# Fitting a Minibinder to an ABM Domain-Containing Protein

The surface covered on the target, an ABM domain-containing protein, ran along a helical stretch, through a loop and into a strand. Charged side chains bordered its nonpolar patches, and the loop offered proline rings and exposed backbone.

Target sequence: MYARITHVKMTDVKAAVERINENKHLMTEMTGWISSRIVQVSDDEAMGIGFFQTKEDYEASEEQFGKIMGVMKDFMAGPPDVKSGNVLFHHEA

Starting binder, 64 residues: MKKFKDLSEEEKDKYFGYFILNGPNKALFKTKDEFLKEHFDEVVKYVDEEMKKRGYKSFKDYYQ

A model of the two together, with the target as the first chain:
């Protein structure tokens, strides 16, 4: 399991998330996509966390992730900071 | 013959996101999109202008 972690400064975090809810198909179209979460970490910052079956699936998703960032462009206040890596611990309730 | 001005808003959004995530040099290096390769300078200029409209600095300030 592999994850993408995206930190974005935004002018309106809730409006950006509403735009994502209107475009959820952009995530489901990614091969190997498992789930995503978007966390508001301050008034003007969000962290998106996306999970993929494999690193290869994550790498193949980069162009489609561009579309996702593009639909939010009106609500962004700066370039995203992206980290990625292997998920070393996963435990569900 | 497809030109930059013929792109839909969805296609422009795709290029904006791809460039903002990677920066111009990495975006060009990684892409298999022939339109992007042929029209790279126009796409970079478009994305840079859209960044400035939204209050960010140019690519040079973030990806250099």
């Amino acid at each position: 399991m592999y994850a993408r972690i995206t930190h974005v400064k935004m002018t309106d975090v809730k409006a950006a998330v509403e735009r994502i809810n209107e475009n959820k198909h952009l995530m489901t179209e990614m091969t190997g996509w498992i789930s995503s979460r978007i966390v508001q970490v301050s008034d003007d910052e969000a962290m998106g966390i996306g999970f993929f079956q494999t690193k290869e699936d994550y790498e193949a998703s980069e162009e489609q992730f561009g579309k996702i960032m593009g639909v939010m462009k009106d609500f962004m206040a700066g370039p995203p900071d992206v980290k990625s890596g292997n998920v070393l611990f996963h435990h569900e309730a | 013959m497809k030109k930059f001005k013929d792109l839909s808003e969805e296609e422009k959004d795709k290029y904006f996101g791809y460039f903002i995530l990677n920066g111009p040099n990495k975006a060009l290096f990684k892409t298999k999109d022939e339109f992007l390769k042929e029209h790279f300078d126009e796409v970079v200029k478009y994305v840079d202008e859209e960044m400035k409209k939204r209050g960010y600095k140019s690519f040079k300030d973030y990806y250099q």

The binder's first helix lay across this surface, its second reached target Glu62, and its third met target Lys73 and Asp74. Its closing loop rested against the target loop from Met76 to Pro79. Each trial altered the incumbent, the best design so far. All structures and binding changes were computed predictions, not measurements.

## Trial 1: Phe16Val/Lys30Trp

Think of Phe16Val/Lys30Trp as a large downgrade to predicted binding. Binder Phe16, in the first helix, had rested against target Lys73, while Lys30, in the second, had formed a salt bridge with target Glu62. The variant could not be placed reliably, and neither swap could be blamed separately.

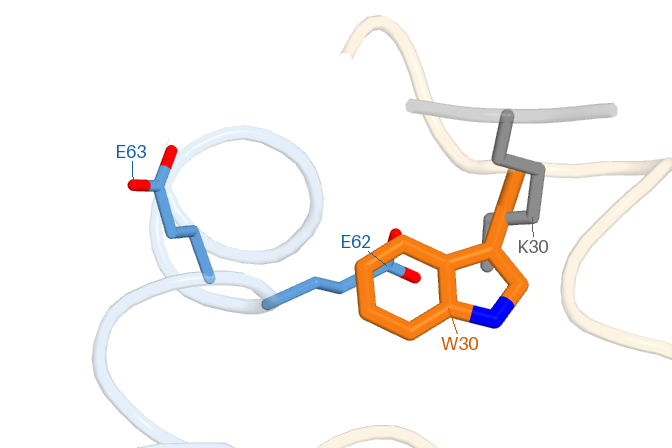
Lys30Trp is shown with the old side chain in gray, the new in orange, and target Glu62 and Glu63 in blue. In every panel, a dashed line is a polar contact in that particular model; the text follows the consensus of the predictions, so the two can differ.

## Trial 2: Arg54His/Tyr62Ile

The binder with Arg54His/Tyr62Ile was predicted to underperform the incumbent badly. Its third-helix Arg54 had paired with target Asp74 and hydrogen-bonded to the target's Lys73 backbone, while loop residue Tyr62 had touched target Pro79. No dependable complex emerged. Histidine, shorter and mostly neutral, may have been unable to sustain the salt bridge.

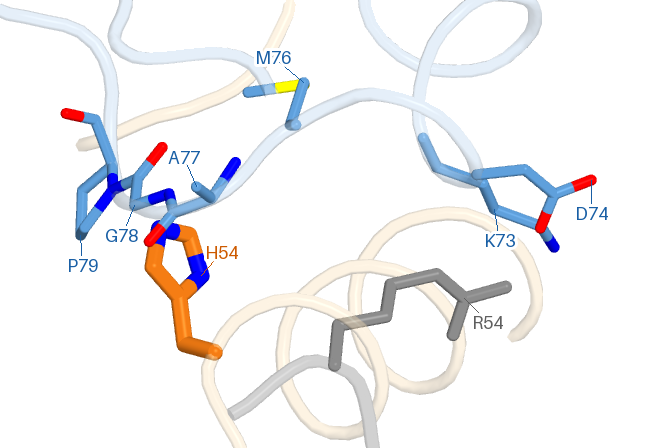
Arg54His is overlaid on the earlier pose beside target Lys73 and Asp74.

## Trial 3: Lys14Phe

Lys14Phe appeared to impair modelled binding severely. Binder Lys14, in the first helix, had formed a salt bridge with target Glu63 and lain against target Lys67. The variant's placement was uncertain, but this lone swap suggested that a rigid, uncharged ring suited those charged neighbours poorly.

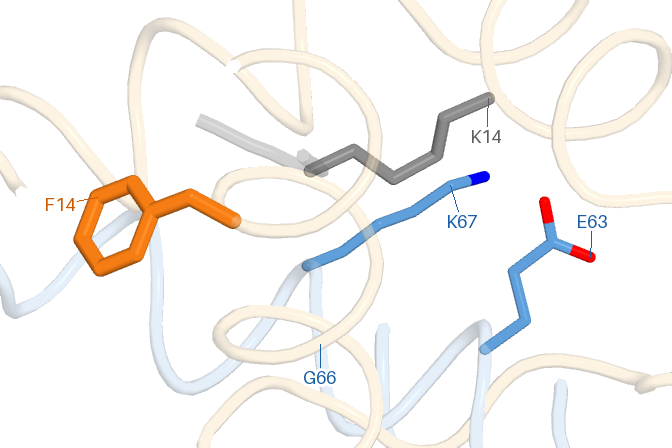
Lys14Phe is overlaid on the earlier pose near target Glu63, Gly66 and Lys67.

## Trial 4: Tyr56Phe

Tyr56Phe on the binder left predicted binding about flat, and the incumbent stayed. Either ring at this loop position covered target Met76 through Pro79, although binder Tyr63 lost contact with that proline. The hydroxyl therefore seemed dispensable in this design.

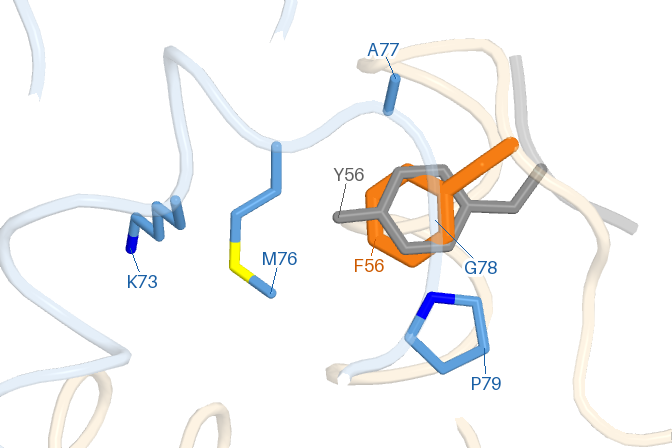
Tyr56Phe is shown with target Lys73 and Met76 through Pro79.

## Trial 5: Asp13Tyr/Arg54Glu

The Asp13Tyr/Arg54Glu variant was one to drop, with far worse predicted binding. Binder Asp13, in the first helix, had touched target Gly70 and paired with target Lys73. No reliable arrangement was found. Tyrosine removed a complementary charge, and glutamate may have repelled target Asp74, which arginine had attracted.

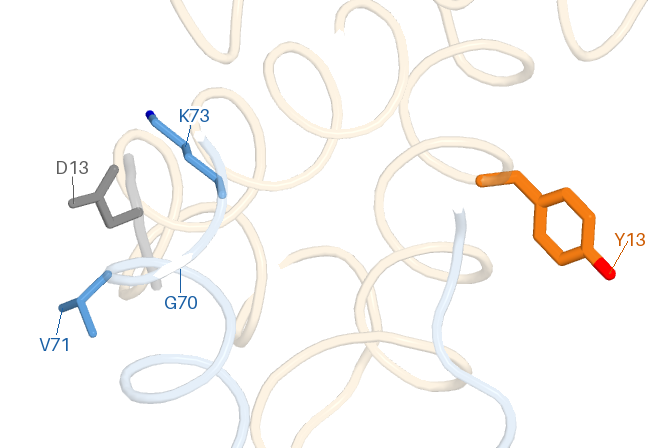
Asp13Tyr is overlaid on the earlier pose beside target Gly70, Val71 and Lys73.

## Trial 6: Asp13Asn/Leu21Gly

Think of Asp13Asn/Leu21Gly as a downgrade to computed binding. Asparagine neutralized the binder's charge facing target Lys73, and glycine removed a first-helix side chain that had nestled against target Phe65, Met69 and Pro80. Glycine also tends to destabilize helices, but without a trustworthy complex these remained possible causes only.

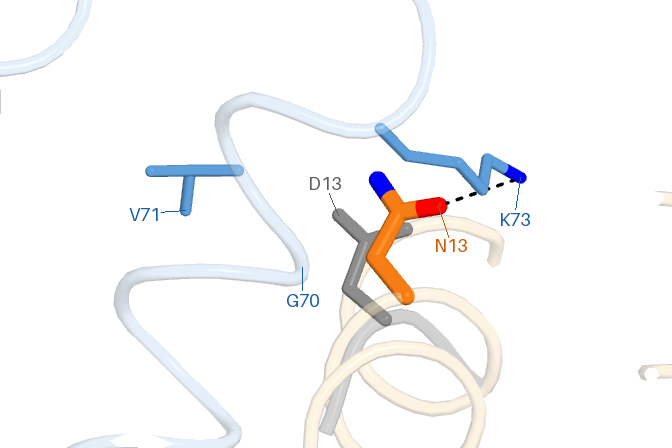
Asp13Asn is shown near target Gly70, Val71 and Lys73.

## Trial 7: Glu50Tyr/Arg54Gln

The binder with Glu50Tyr/Arg54Gln fell far short of the incumbent in predicted binding. Both swaps lay in its third helix, where Glu50 had only grazed target Lys73. Losing the arginine's charge opposite target Asp74 seemed the likelier cause, though the swaps were not separated and the variant's position was unresolved.

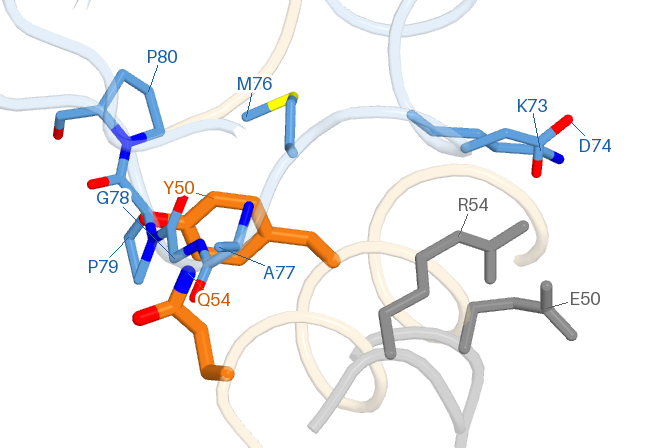
Glu50Tyr/Arg54Gln is overlaid on the earlier pose near target Lys73, Asp74 and Met76 through Pro80.

## Trial 8: Tyr46Trp/Tyr56Ile

Tyr46Trp/Tyr56Ile appeared to weaken predicted binding greatly. Binder Tyr46, in the third helix, had hydrogen-bonded to target Lys73, and binder Tyr56 had covered the target loop. The variant found no convincing fit, perhaps because tryptophan could not reproduce that bond or branched isoleucine could not replace a flat ring.

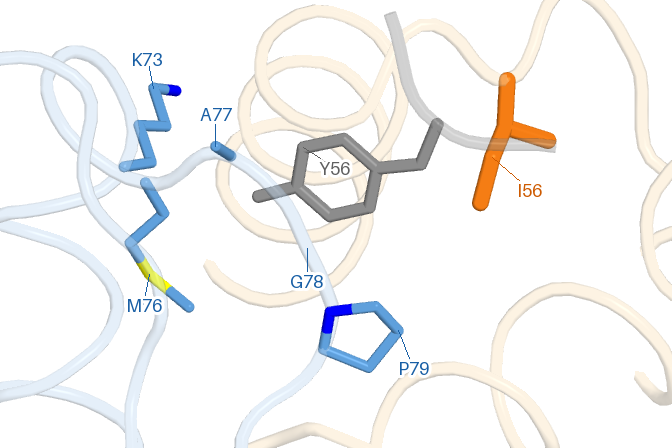
Tyr56Ile is overlaid on the earlier pose beside target Lys73 and Met76 through Pro79.

## Trial 9: Phe59Lys/Tyr62Trp

Phe59Lys/Tyr62Trp on the binder sent predicted binding up, and this variant became the incumbent. In the closing loop, Trp62 spanned target Met76 through Pro79, where tyrosine had reached only the proline. Binder Tyr56 gained a hydrogen bond to the target's Lys73 backbone, while binder Tyr63 left target Pro79. Neither residue at binder position 59 touched the target consistently, yet contacts alone could not establish which swap helped.

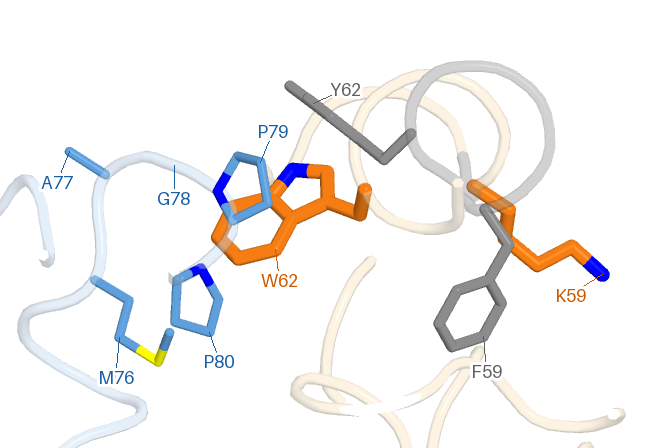
Phe59Lys/Tyr62Trp is shown with target Met76 through Pro80.

## Trial 10: Lys30Asn

The Lys30Asn variant brought no real gain or loss in predicted binding and was not retained. The binder's second helix gave up its salt bridge to target Glu62, and asparagine made no lasting contact instead. That bridge probably contributed little, as often happens when water competes for the charges.

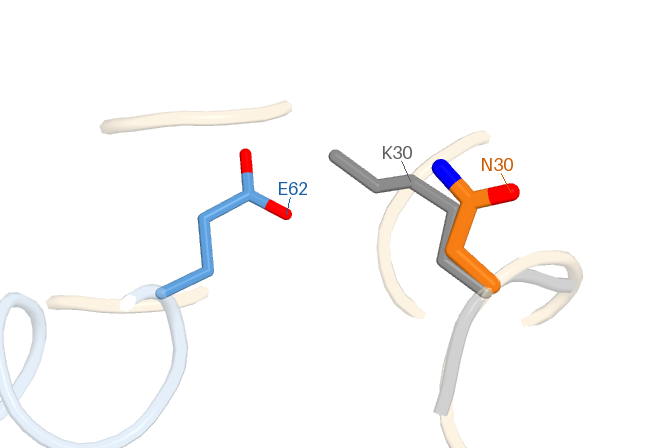
Lys30Asn is shown beside target Glu62.

## Trial 11: Thr31Val

Think of Thr31Val as a step down in predicted binding. Thr31, in a binder loop, had hydrogen-bonded to target Glu63. Valine, similar in shape but lacking the hydroxyl, lost the contact. Binder Lys14 gained a salt bridge to the same glutamate, apparently without making up the loss.

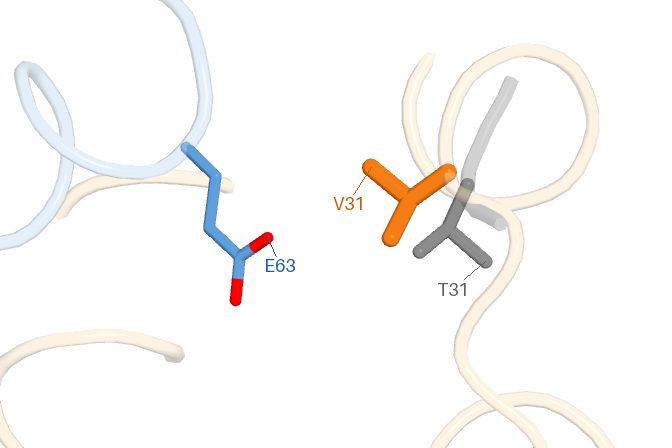
Thr31Val is shown beside target Glu63.

## Trial 12: Phe16Glu/Asp61Leu

The binder with Phe16Glu/Asp61Leu was predicted to trail the incumbent by a wide margin. Its Phe16 had leaned on target Lys73, whereas its loop residue Asp61 had merely brushed target Pro79. No secure placement emerged. Although glutamate can attract lysine, a ring against the lysine's hydrocarbon stem may have been worth more.

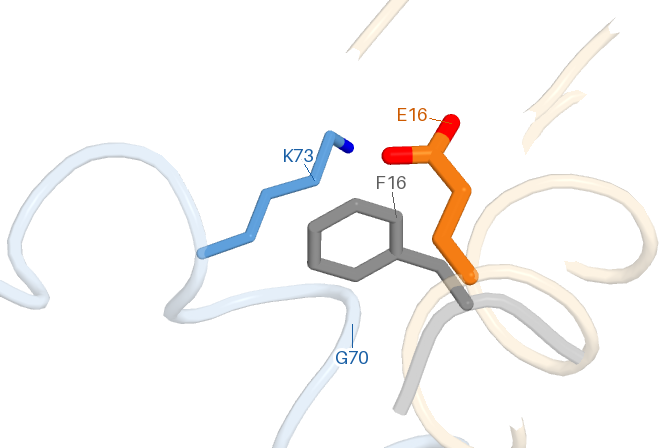
Phe16Glu is shown with target Gly70 and Lys73.

## Trial 13: Trp62Tyr

Trp62Tyr appeared to improve modelled binding and was carried forward. The restored tyrosine only skimmed target Pro79, whereas tryptophan had covered target Met76 through Pro79, so the contacts did not explain the gain. The new incumbent differed from the start only by Phe59Lys, which isolated that swap as beneficial. Tryptophan's broader coverage in trial 9 had been a misleading clue.

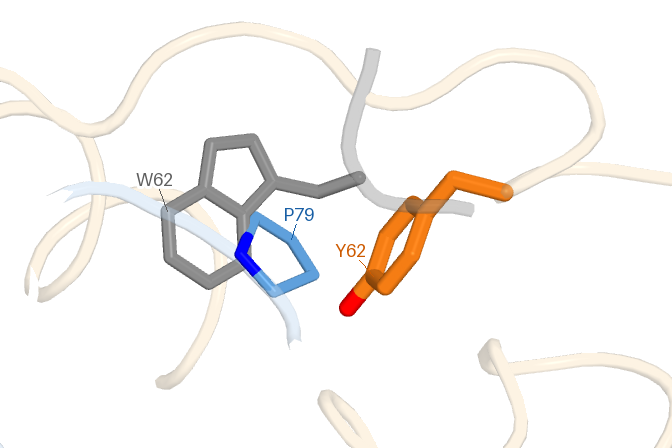
Trp62Tyr is shown near target Pro79, with the old binder overlaid on the new pose.

## Trial 14: Lys30Pro/Tyr56Trp

Lys30Pro/Tyr56Trp on the binder sent predicted binding sharply down. Trp56 covered target Met76 through Pro79 and hydrogen-bonded to that methionine's backbone, where the incumbent's tyrosine had touched only the methionine. However, binder Lys30 and Tyr18 no longer engaged target Glu62, and binder Glu10 lost its packing and salt bridge with target Lys67. Since asparagine had been tolerated at position 30, proline may have distorted the second helix, or the larger ring may have shifted the binder.

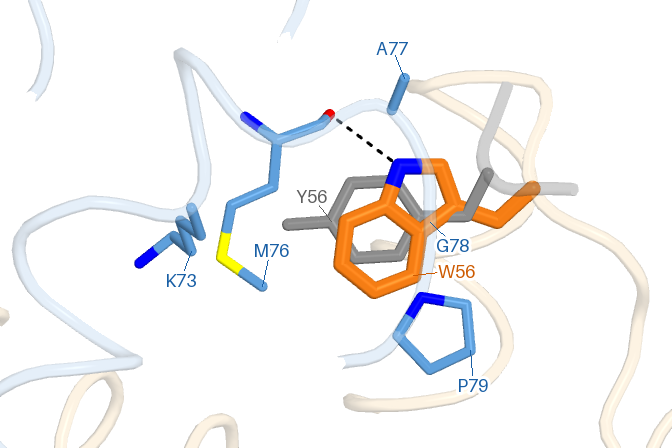
Tyr56Trp is shown with target Lys73 and Met76 through Pro79.

## Trial 15: Lys14Arg/Arg54Asn

The Lys14Arg/Arg54Asn variant was discarded, with much weaker predicted binding. Binder Lys14 had lain against target Glu63 and Lys67, and arginine preserved its charge. Asparagine at position 54 removed the charge that had paired with target Asp74. This made it the stronger suspect, although the complex was too uncertain to confirm that.

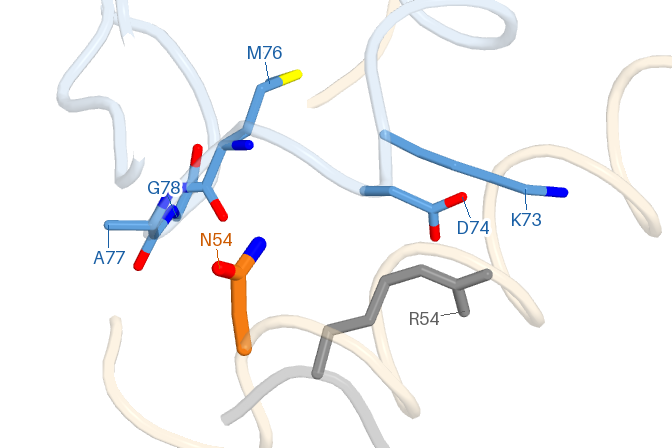
Arg54Asn is overlaid on the earlier pose near target Lys73 and Asp74.

## Trial 16: Lys57Ser

Think of Lys57Ser as a neutral swap for predicted binding, which left the incumbent in place. In the binder's closing loop, serine formed a backbone-to-backbone hydrogen bond with target Ala77, where lysine had made no persistent contact. Binder Tyr56 gained packing against target Pro79, but binder Glu10 and Lys14 lost packing against target Lys67 and Glu63, respectively. These changes may have cancelled.

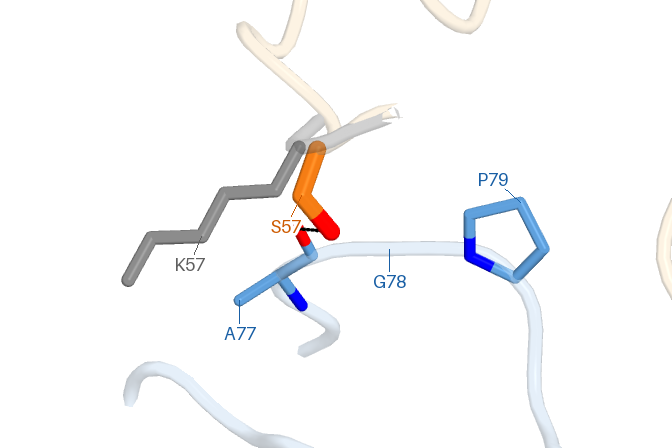
Lys57Ser is shown beside target Ala77, Gly78 and Pro79.

## Trial 17: Leu21Phe/Tyr56Phe

The binder with Leu21Phe/Tyr56Phe greatly underperformed the incumbent in computed binding. Its Leu21 had contacted target Phe65, Met69, Pro80 and Val82; phenylalanine lost Met69 and Pro80 and reached target Glu62. Binder Phe56 covered more of the target loop, but binder Glu10 and Lys14 lost some packing. Because Tyr56Phe had been neutral in the starting design, excess bulk at position 21 was a plausible cause.

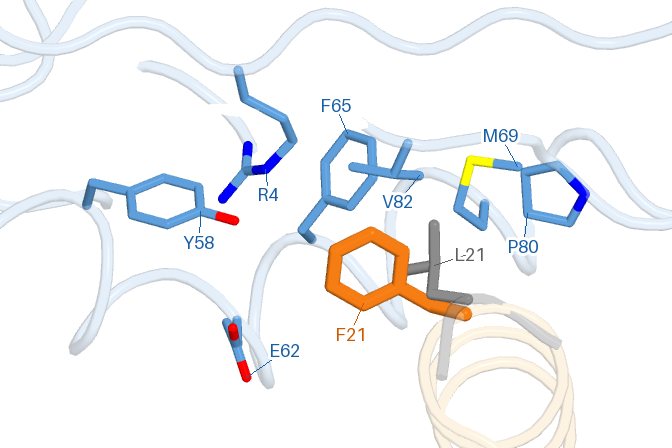
Leu21Phe is shown among target residues including Glu62, Phe65, Met69, Pro80 and Val82.

## Trial 18: Leu21Val/Asp41Lys

Leu21Val/Asp41Lys appeared to strengthen predicted binding, and both swaps entered the incumbent. Valine kept contact with target Phe65 and Val82 while giving up Met69 and Pro80, and binder Tyr56 gained contact with target Pro79. Binder position 41, in the third helix, had no regular target contact before or after. A compact nonpolar side chain may have seated the binder better, or the charge reversal may have helped indirectly.

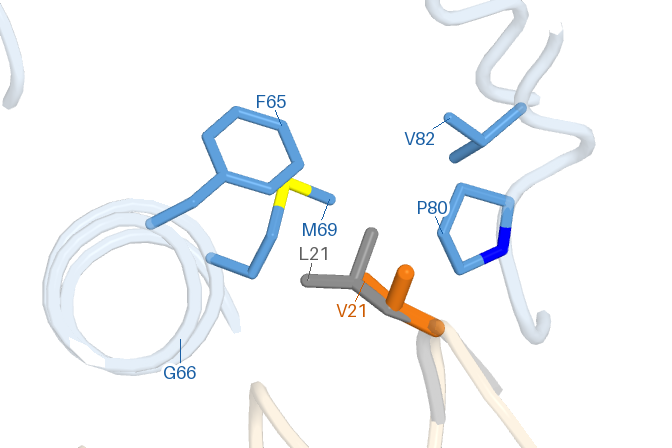
Leu21Val is shown with target Phe65, Gly66, Met69, Pro80 and Val82.

## Trial 19: Arg54Asn/Tyr56Phe

Arg54Asn/Tyr56Phe on the binder drove predicted binding far below the incumbent's. Binder Arg54 had paired with target Asp74, while binder Tyr56 had covered the target loop and hydrogen-bonded to the target's Lys73 backbone. The variant had no well-defined placement. Trial 4 pointed toward the arginine as the greater loss, although the tyrosine's hydroxyl might have mattered more in this design.

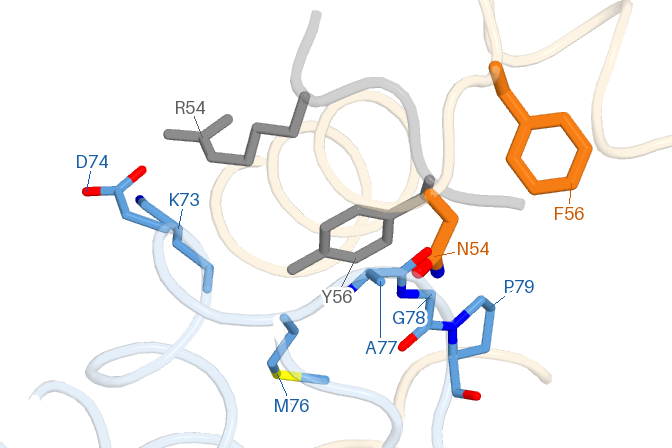
Arg54Asn/Tyr56Phe is overlaid on the earlier pose near target Lys73, Asp74 and Met76 through Pro79.

## What the target wants from a binder

The best design came from trial 18. It carried Leu21Val/Asp41Lys/Phe59Lys, with a confidently modelled interface and far better predicted binding than the start.

Final binder: MKKFKDLSEEEKDKYFGYFIVNGPNKALFKTKDEFLKEHFKEVVKYVDEEMKKRGYKSKKDYYQ

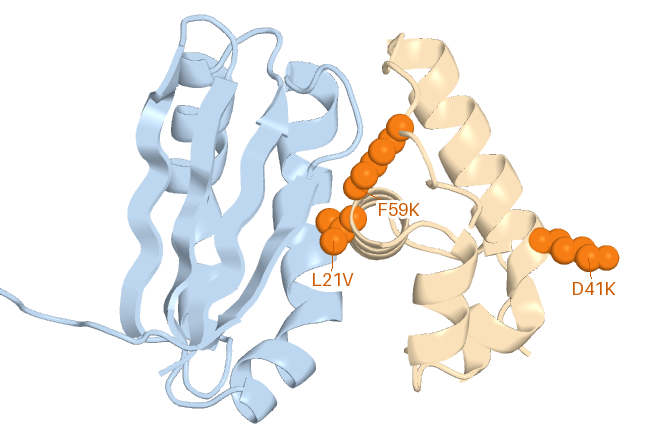
The final complex shows the target in pale blue and the binder in pale orange, with side chains that differ from the start as orange spheres.

The predictions favored lysine over phenylalanine at binder position 59, the only retained change whose benefit was isolated. In the final complex it lay against target Pro79, hydrogen-bonded to the target's Pro80 backbone and formed a salt bridge with target Asp81, a plausible basis for its value.

They also favored complementary polar groups along the target's helical stretch: binder Lys14 near target Glu63 and Lys67, and a hydroxyl at binder position 31 for target Glu63. Binder Asp13 and Phe16 against target Lys73, and binder Arg54 opposite target Asp74, looked worth preserving too. Every variant that replaced them fared worse, though always alongside another swap.

For packing, the predictions favored a modest aliphatic side chain at binder position 21, facing target Phe65 and Val82, and a tyrosine-sized ring at position 56 over the target loop. They disfavored phenylalanine at binder position 14, valine at 31 and tryptophan in place of Tyr62. Paired swaps also cast doubt on glycine or phenylalanine at 21, proline at 30, and isoleucine or tryptophan at 56. Wider contact from a larger side chain was no assurance of better predicted binding.